The target was a prefoldin subunit from Theileria: MEDLINEINSLREKHREQTIVHSQLLTQQNESTAALNEIKLVEDDTKIFKATGPILTSQTKEDAVSTISKRLEYINTEIETVDKSITTLQSKIEEKCKKLEALKAKNTPTVPAST

The starting design was a 76-residue minibinder: MSAEEMIALLERLVRERKLEEAIESLIRFLKENPDVSEEDLERMFAILAEGMKRSNGRPLTIRVSPNMPDIIFILN

Structure prediction before any mutation:
């Protein structure tokens, strides 16, 4: 019983960690999508500059669209991976919680703990 | 040129609505000064971003890492 409780708690912690990663990826997706939409609307000769850390460079509209699109493809793949992980963790937690409830029913007859 | 002199130059150029000159000056400075502190770098980019808000530019932030997000400056 104690081992099963420890497994459930470990899985719940992993689930929380993946939920945080998922939220961070959604934020990155929203920012990159907004940037892509804005860049697509500007004129082709619009001056675009990108700062990456201490490096500041000029970009054409075409290069900026390509770079952000590739970044979005990567982010979408990571979101999909994290979604699958969260779903798997949820299923494992549910299965082990049912086992725990069954073990509790065997060791303590059905008496409500309402006091 | 020092980081403080560059910051003062950026503030002046932004105030005068010379955003392209400000960005080009910063590009040259960073090439010549690869050891600029993160604090000074963030301050310099913040000056550009604020200046772009006030002059119809649209600075966009794309985070690549938690410490050094990508910043995109669009000059309209």

The site on the target combined a helical face, including Q28, E31, S32, A35, E38, I39, I68 and R71, with a stretch of strands and loops that included K47, F49, A51, T52 and L56. All structures and binding effects described here were predicted by computation, not measured. Each step made substitutions in the best design so far, the incumbent. The first incumbent, the starting design, could not be placed reliably on the target.

In the starting binder, I23→Y with I71→Y reduced predicted binding. These put bulky aromatic rings into its second helix and second strand. Neither version had a dependable pose, so no contact explained the loss.

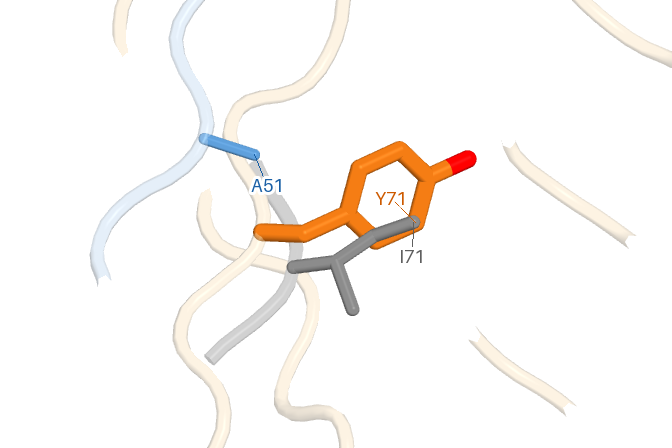
Binder I71→Y beside target A51, with the old side chain in gray, the new one in orange and the target in blue. The close-ups each come from a single predicted structure, whose polar contacts are dashed; a bond that most other predictions lack is treated as absent in the text.

In the E42→R variant, predicted recognition of the target improved, and it became the incumbent. The binder now had a definite pose, although the arginine, in its third helix, made no lasting contact with the target. The charge reversal may have helped indirectly.

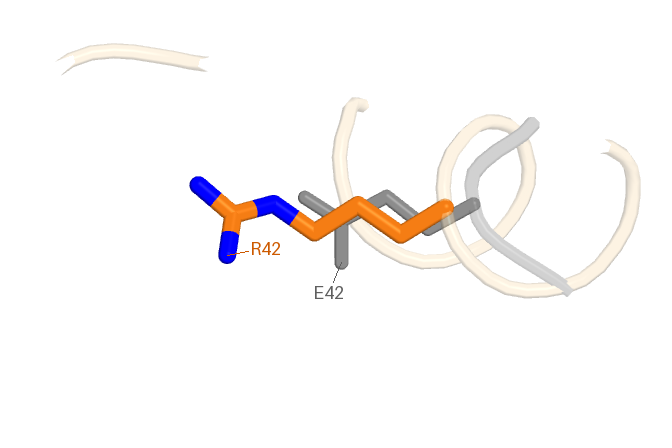
Binder E42→R, with no target residue near enough to draw.

Modelled binding after S65→Y was far weaker. The serine, in the binder's first strand, had only brushed target Q28, and with tyrosine the pose became uncertain. The large ring may have been hard to accommodate in this particular sequence background.

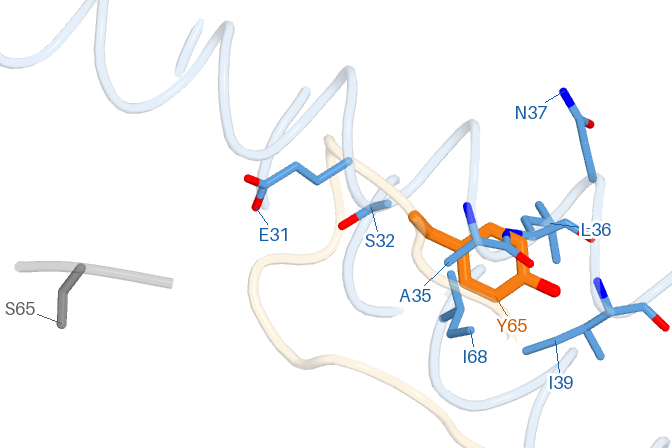
Binder S65→Y laid onto the earlier pose, near target E31, S32, A35 and I68.

The set P59→T, V64→P and I71→L outperformed the incumbent in the predictions and was kept. Binder position 59 still had no steady partner, position 64 lost a backbone hydrogen bond to target Q28, and position 71 kept its backbone pairing with target A51. Binder L60 newly settled against target I39, a plausible hydrophobic gain that could not be assigned to any one substitution.

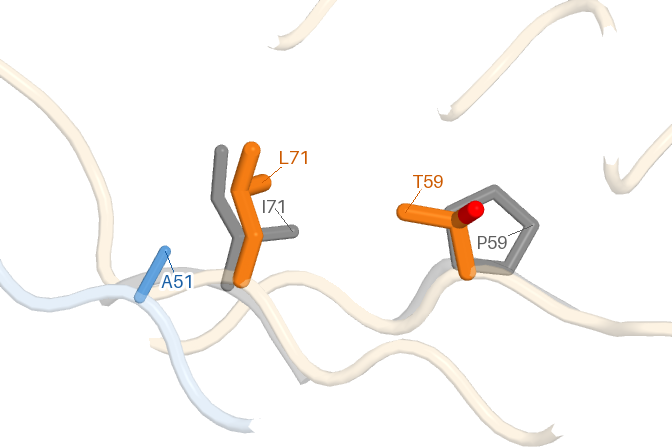
Binder I71→L and P59→T, with target A51.

Introducing T61→K, R63→Y and L75→E greatly decreased predicted affinity and left no reliable pose. Binder T61 had grazed target E31, and R63 had made a backbone hydrogen bond to it. Binder L75 had paired with the backbone of target K47 while resting on F49. Glutamate would be a poor partner for that ring, though any of the three could have been responsible.

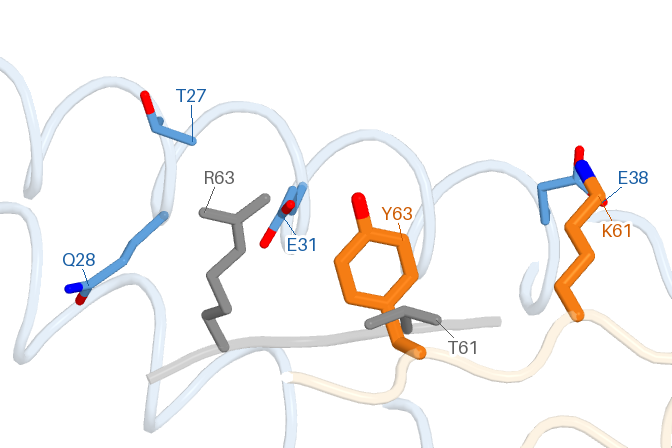
Binder R63→Y and T61→K laid onto the earlier pose, near target T27, Q28, E31 and E38.

Together, E20→D, D70→N and F73→Q sharply reduced predicted binding. Binder E20 had formed a salt bridge with target K47, D70 had lain against target T52, and F73 had covered target F49 and L56 while pairing with the F49 backbone. The variant had no convincing placement, perhaps because it both shortened the acid and replaced a hydrophobic ring with a polar amide.

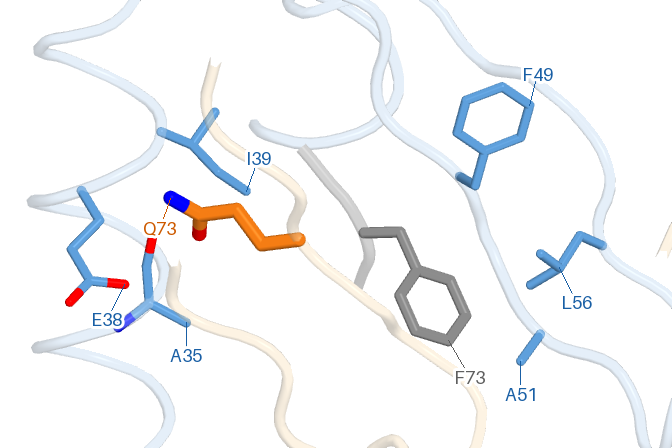
Binder F73→Q among target residues including I39, F49, A51 and L56.

In the variant with P69→M and L71→I, modelled recognition improved, and both substitutions were carried forward. Binder P69 had skimmed target A51, whereas methionine also reached lightly to T52 and G53. The restored I71 held the backbone pairing with target A51. Binder P64 gained a backbone hydrogen bond to target R71, and binder D70 traded packing on target T52 for a hydrogen bond to it and contact with K50. Binder L60 let go of target I39. Removing a rigid proline may have let the second strand settle differently.

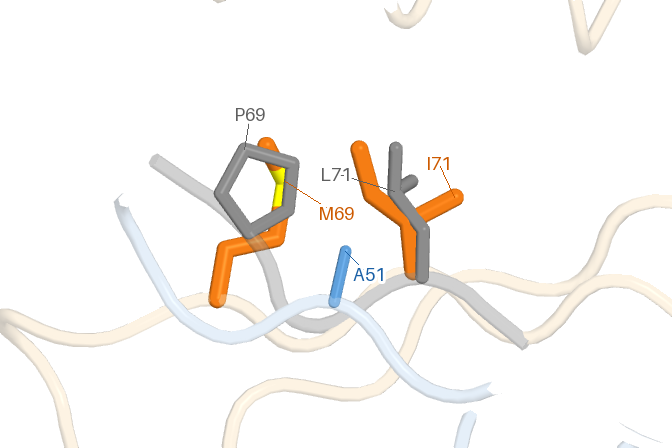
Binder L71→I and P69→M, with target A51.

Predicted binding after R17→K, P64→V and S65→Y was about the same, so the incumbent stayed. Binder loop position 17 had no steady target contact either way. V64 lost the backbone hydrogen bond to target R71, while Y65 leaned on target Q24 and Q28, and binder M68 met target T52. Gains and losses may have cancelled, and the tyrosine that had been so costly earlier was tolerated in this setting.

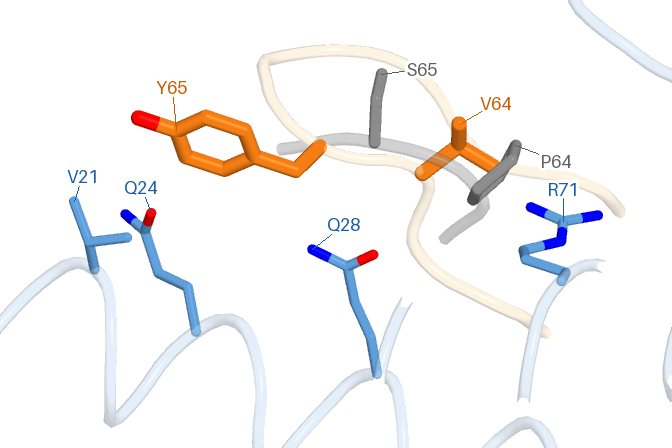
Binder S65→Y and P64→V near target V21, Q24, Q28 and R71.

The set T61→K, R63→Q and I74→N fell far below the incumbent in the predictions, with no trustworthy pose. Binder T61 had lightly touched target E31, and R63 had held it through a salt bridge and a backbone hydrogen bond. Binder I74 had sat at the edge of a patch including target I39, V42 and I48. Losing either the charge pair or that hydrophobic cover could have hurt.

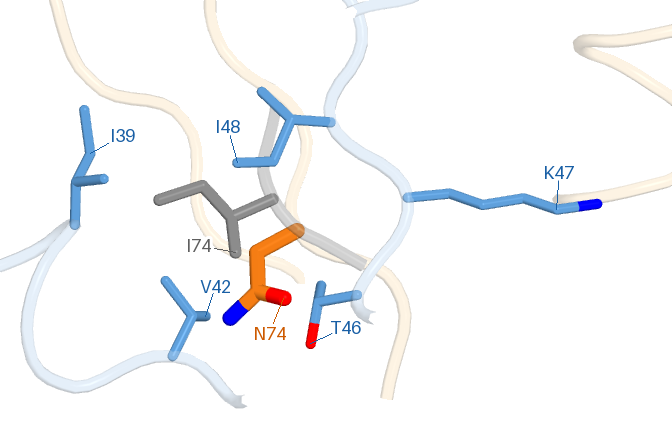
Binder I74→N near target I39, V42, T46, K47 and I48.

Introducing I23→V and L75→R lowered computed affinity by a wide margin. Binder V23 still touched target F49, but R75 kept only the backbone pairing with target K47 and gave up the leucine's contact with F49. New contacts from binder M68 and D70 to target T52 did not compensate. Poorer coverage of the target's ring was a likely cause, to which the smaller valine may also have contributed.

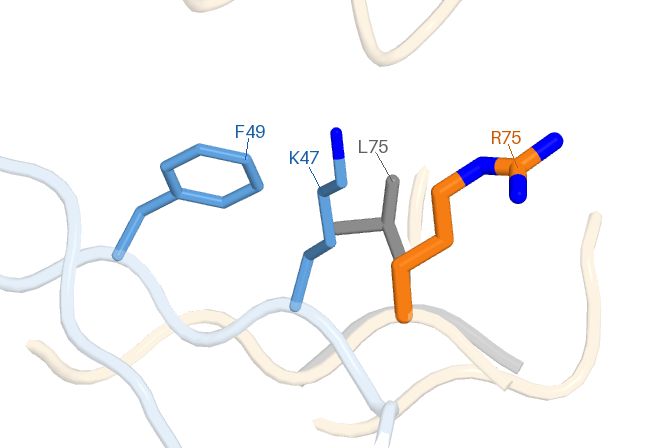
Binder L75→R beside target K47 and F49.

In this binder, I71→V, I72→L and L75→Y greatly reduced predicted binding. Backbone pairing with target A51 and K47 survived, binder L72 pressed more closely on target I48 and K50, and I74 reached target V42. However, neither binder Y75 nor F73 now packed against target F49, and binder R63 and P64 lost their backbone hydrogen bonds to target E31 and R71. Side-chain shape apparently mattered even with the strands still paired.

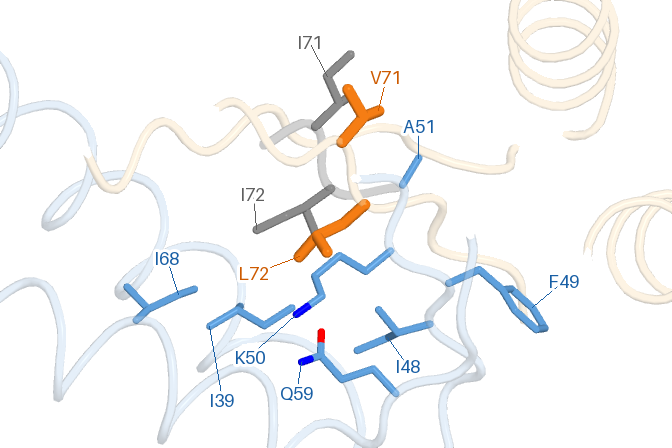
Binder I72→L and I71→V among target residues including I48, F49, K50 and A51.

In the variant with F45→G and L75→I, predicted recognition was far poorer, and no pose could be trusted. Binder F45 had reached from the third helix to target A51, while L75 had lain on target F49. Glycine removed the ring and may have loosened the helix, and isoleucine's branching may have fitted less well than leucine's. This step could not separate those effects.

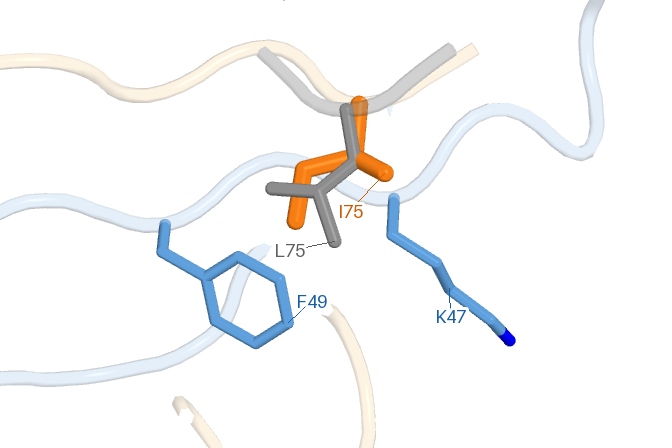
Binder L75→I beside target K47 and F49.

Computed binding after P64→Q and I71→G was much weaker. Binder Q64 lost the backbone hydrogen bond to target R71. G71 still paired with target A51, and binder F45 and D70 gained packing on target L56 and T52 respectively, so the contacts explained the drop only partly. Glycine's flexibility may have destabilized the binder's strand.

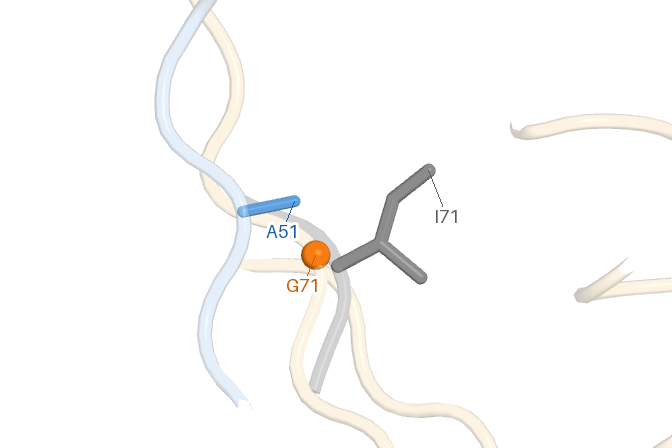
Binder I71→G opposite target A51.

The set F45→M, R63→K and F73→M underperformed the incumbent in the predictions. Binder M45 still met target A51, and M73 kept both its pairing and its packing with target F49 but no longer reached L56. Binder K63, although still positive, lost the salt bridge and backbone hydrogen bond to target E31. Added packing on target T52, T57 and R71 apparently fell short of replacing these.

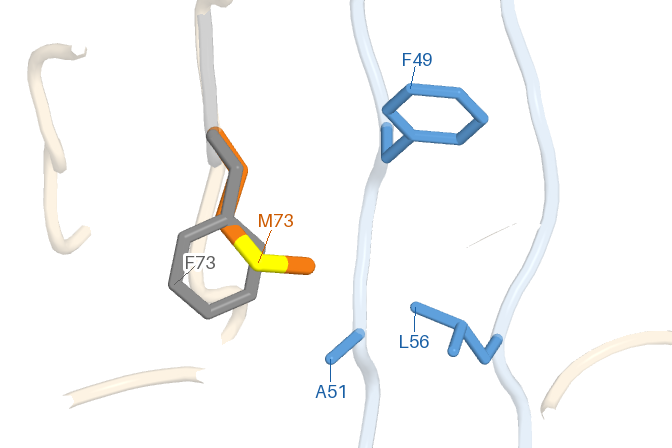
Binder F73→M near target F49, A51 and L56.

Introducing I62→R, P64→V and S65→Y increased predicted affinity and gave a new incumbent. Binder I62, in the first strand, had only skimmed the helical face. Arginine lay against target E31, S32 and I68 and hydrogen-bonded to S32, despite the nearby positive charge of target K50. Binder V64 kept the backbone hydrogen bond to target R71, Y65 rested on that same residue, and binder M68 met target T52. The substitutions at 64 and 65 had brought no gain alongside R17→K, which pointed to the arginine, with its long stem and polar tip.

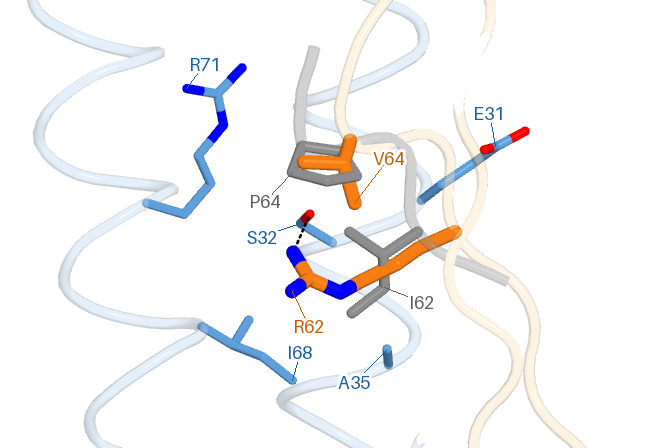
Binder I62→R and P64→V near target E31, S32, A35, I68 and R71.

In this new incumbent, R62→I with M69→P severely reduced predicted binding and left the pose unresolved. These reversions removed the arginine that bonded to target S32 and the methionine that brushed target A51, T52 and G53. They also recreated the combination of binder I62, Y65 and P69 found in the lone S65→Y variant, suggesting that those residues sat poorly together.

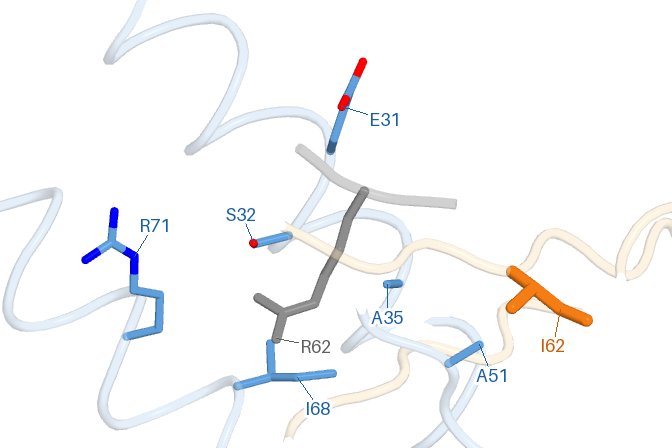
Binder R62→I laid onto the earlier pose, near target E31, S32, A35 and I68.

In the variant with R17→K, L19→I and T59→V, modelled recognition was roughly equal to the incumbent's, and the substitutions were not kept. All three were modest changes at binder positions with no persistent target contact before or after. Binder L75 gained packing against target K47 without a clear benefit.

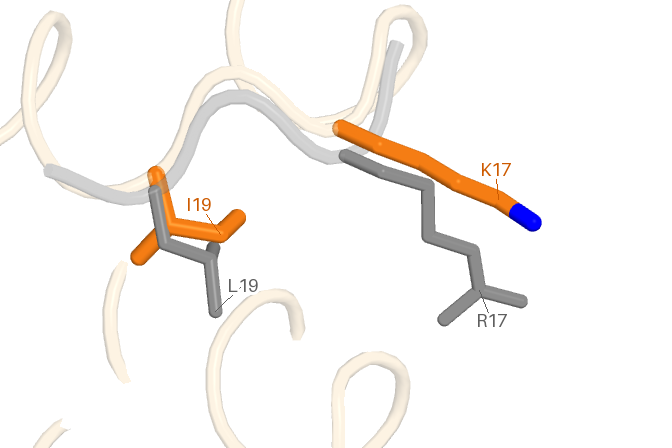
Binder R17→K and L19→I, with no target residue near enough to draw.

Predicted binding after R62→I alone was weaker, so the arginine stayed. Isoleucine nestled against target S32, A35 and I68 but lost the hydrogen bond to S32. Binder R63 regained its salt bridge with target E31, while V64 swapped its hydrogen bond to target R71 for packing and P66 left target Q24. This step isolated the arginine's benefit. Its milder loss, compared with the double reversion, also implied that binder M69 was preferable to proline here.

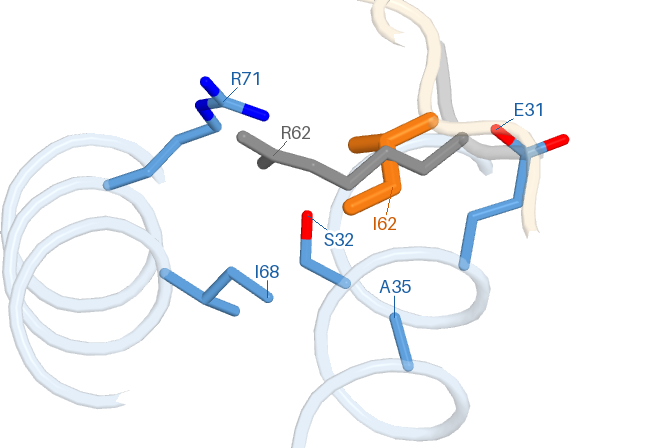
Binder R62→I near target E31, S32, A35, I68 and R71.

The best design overall carried E42→R, P59→T, I62→R, S65→Y and P69→M, and was predicted to bind far better than the start, with a confidently modelled interface: MSAEEMIALLERLVRERKLEEAIESLIRFLKENPDVSEEDLRRMFAILAEGMKRSNGRTLTRRVYPNMMDIIFILN

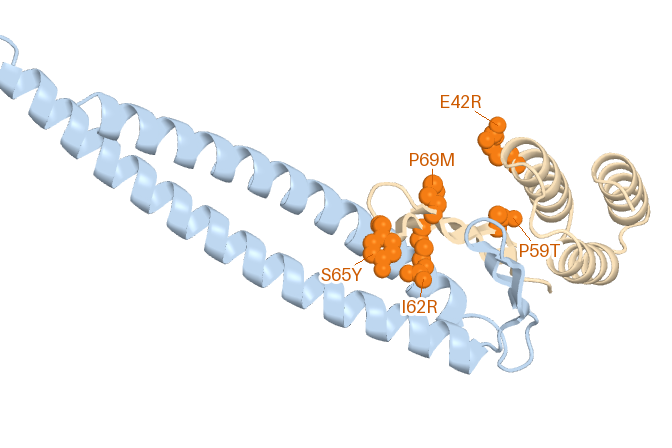
The final complex, with the target in pale blue, the binder in pale orange and side chains that differ from the start as orange spheres.

Against this target, the predictions favored a binder strand paired backbone to backbone with the target's, joining binder I71, F73 and L75 to target A51, F49 and K47 respectively. Around that pairing they favored hydrophobic side chains: binder I23, L26, I27, F73 and L75 over the target's F49 and L56 patch, and binder F45 on target A51. Polar contacts flanked it, with salt bridges from binder E20 to target K47 and from binder R58 to target E38, and a hydrogen bond from binder D70 to target T52.

On the helical face, the predictions preferred arginine to isoleucine at binder position 62, where it could both pack and hydrogen-bond. They also favored arginine at binder position 42, for reasons the contacts did not reveal, and methionine over proline at 69 when tyrosine occupied 65. Every variant that replaced binder R63, F73 or L75, or put glycine at 45 or 71, was predicted to bind worse. Those substitutions always came with others, so their individual costs remained uncertain, but the predictions argued against stripping hydrophobic cover from target F49 or loosening the binder structure that held it in place.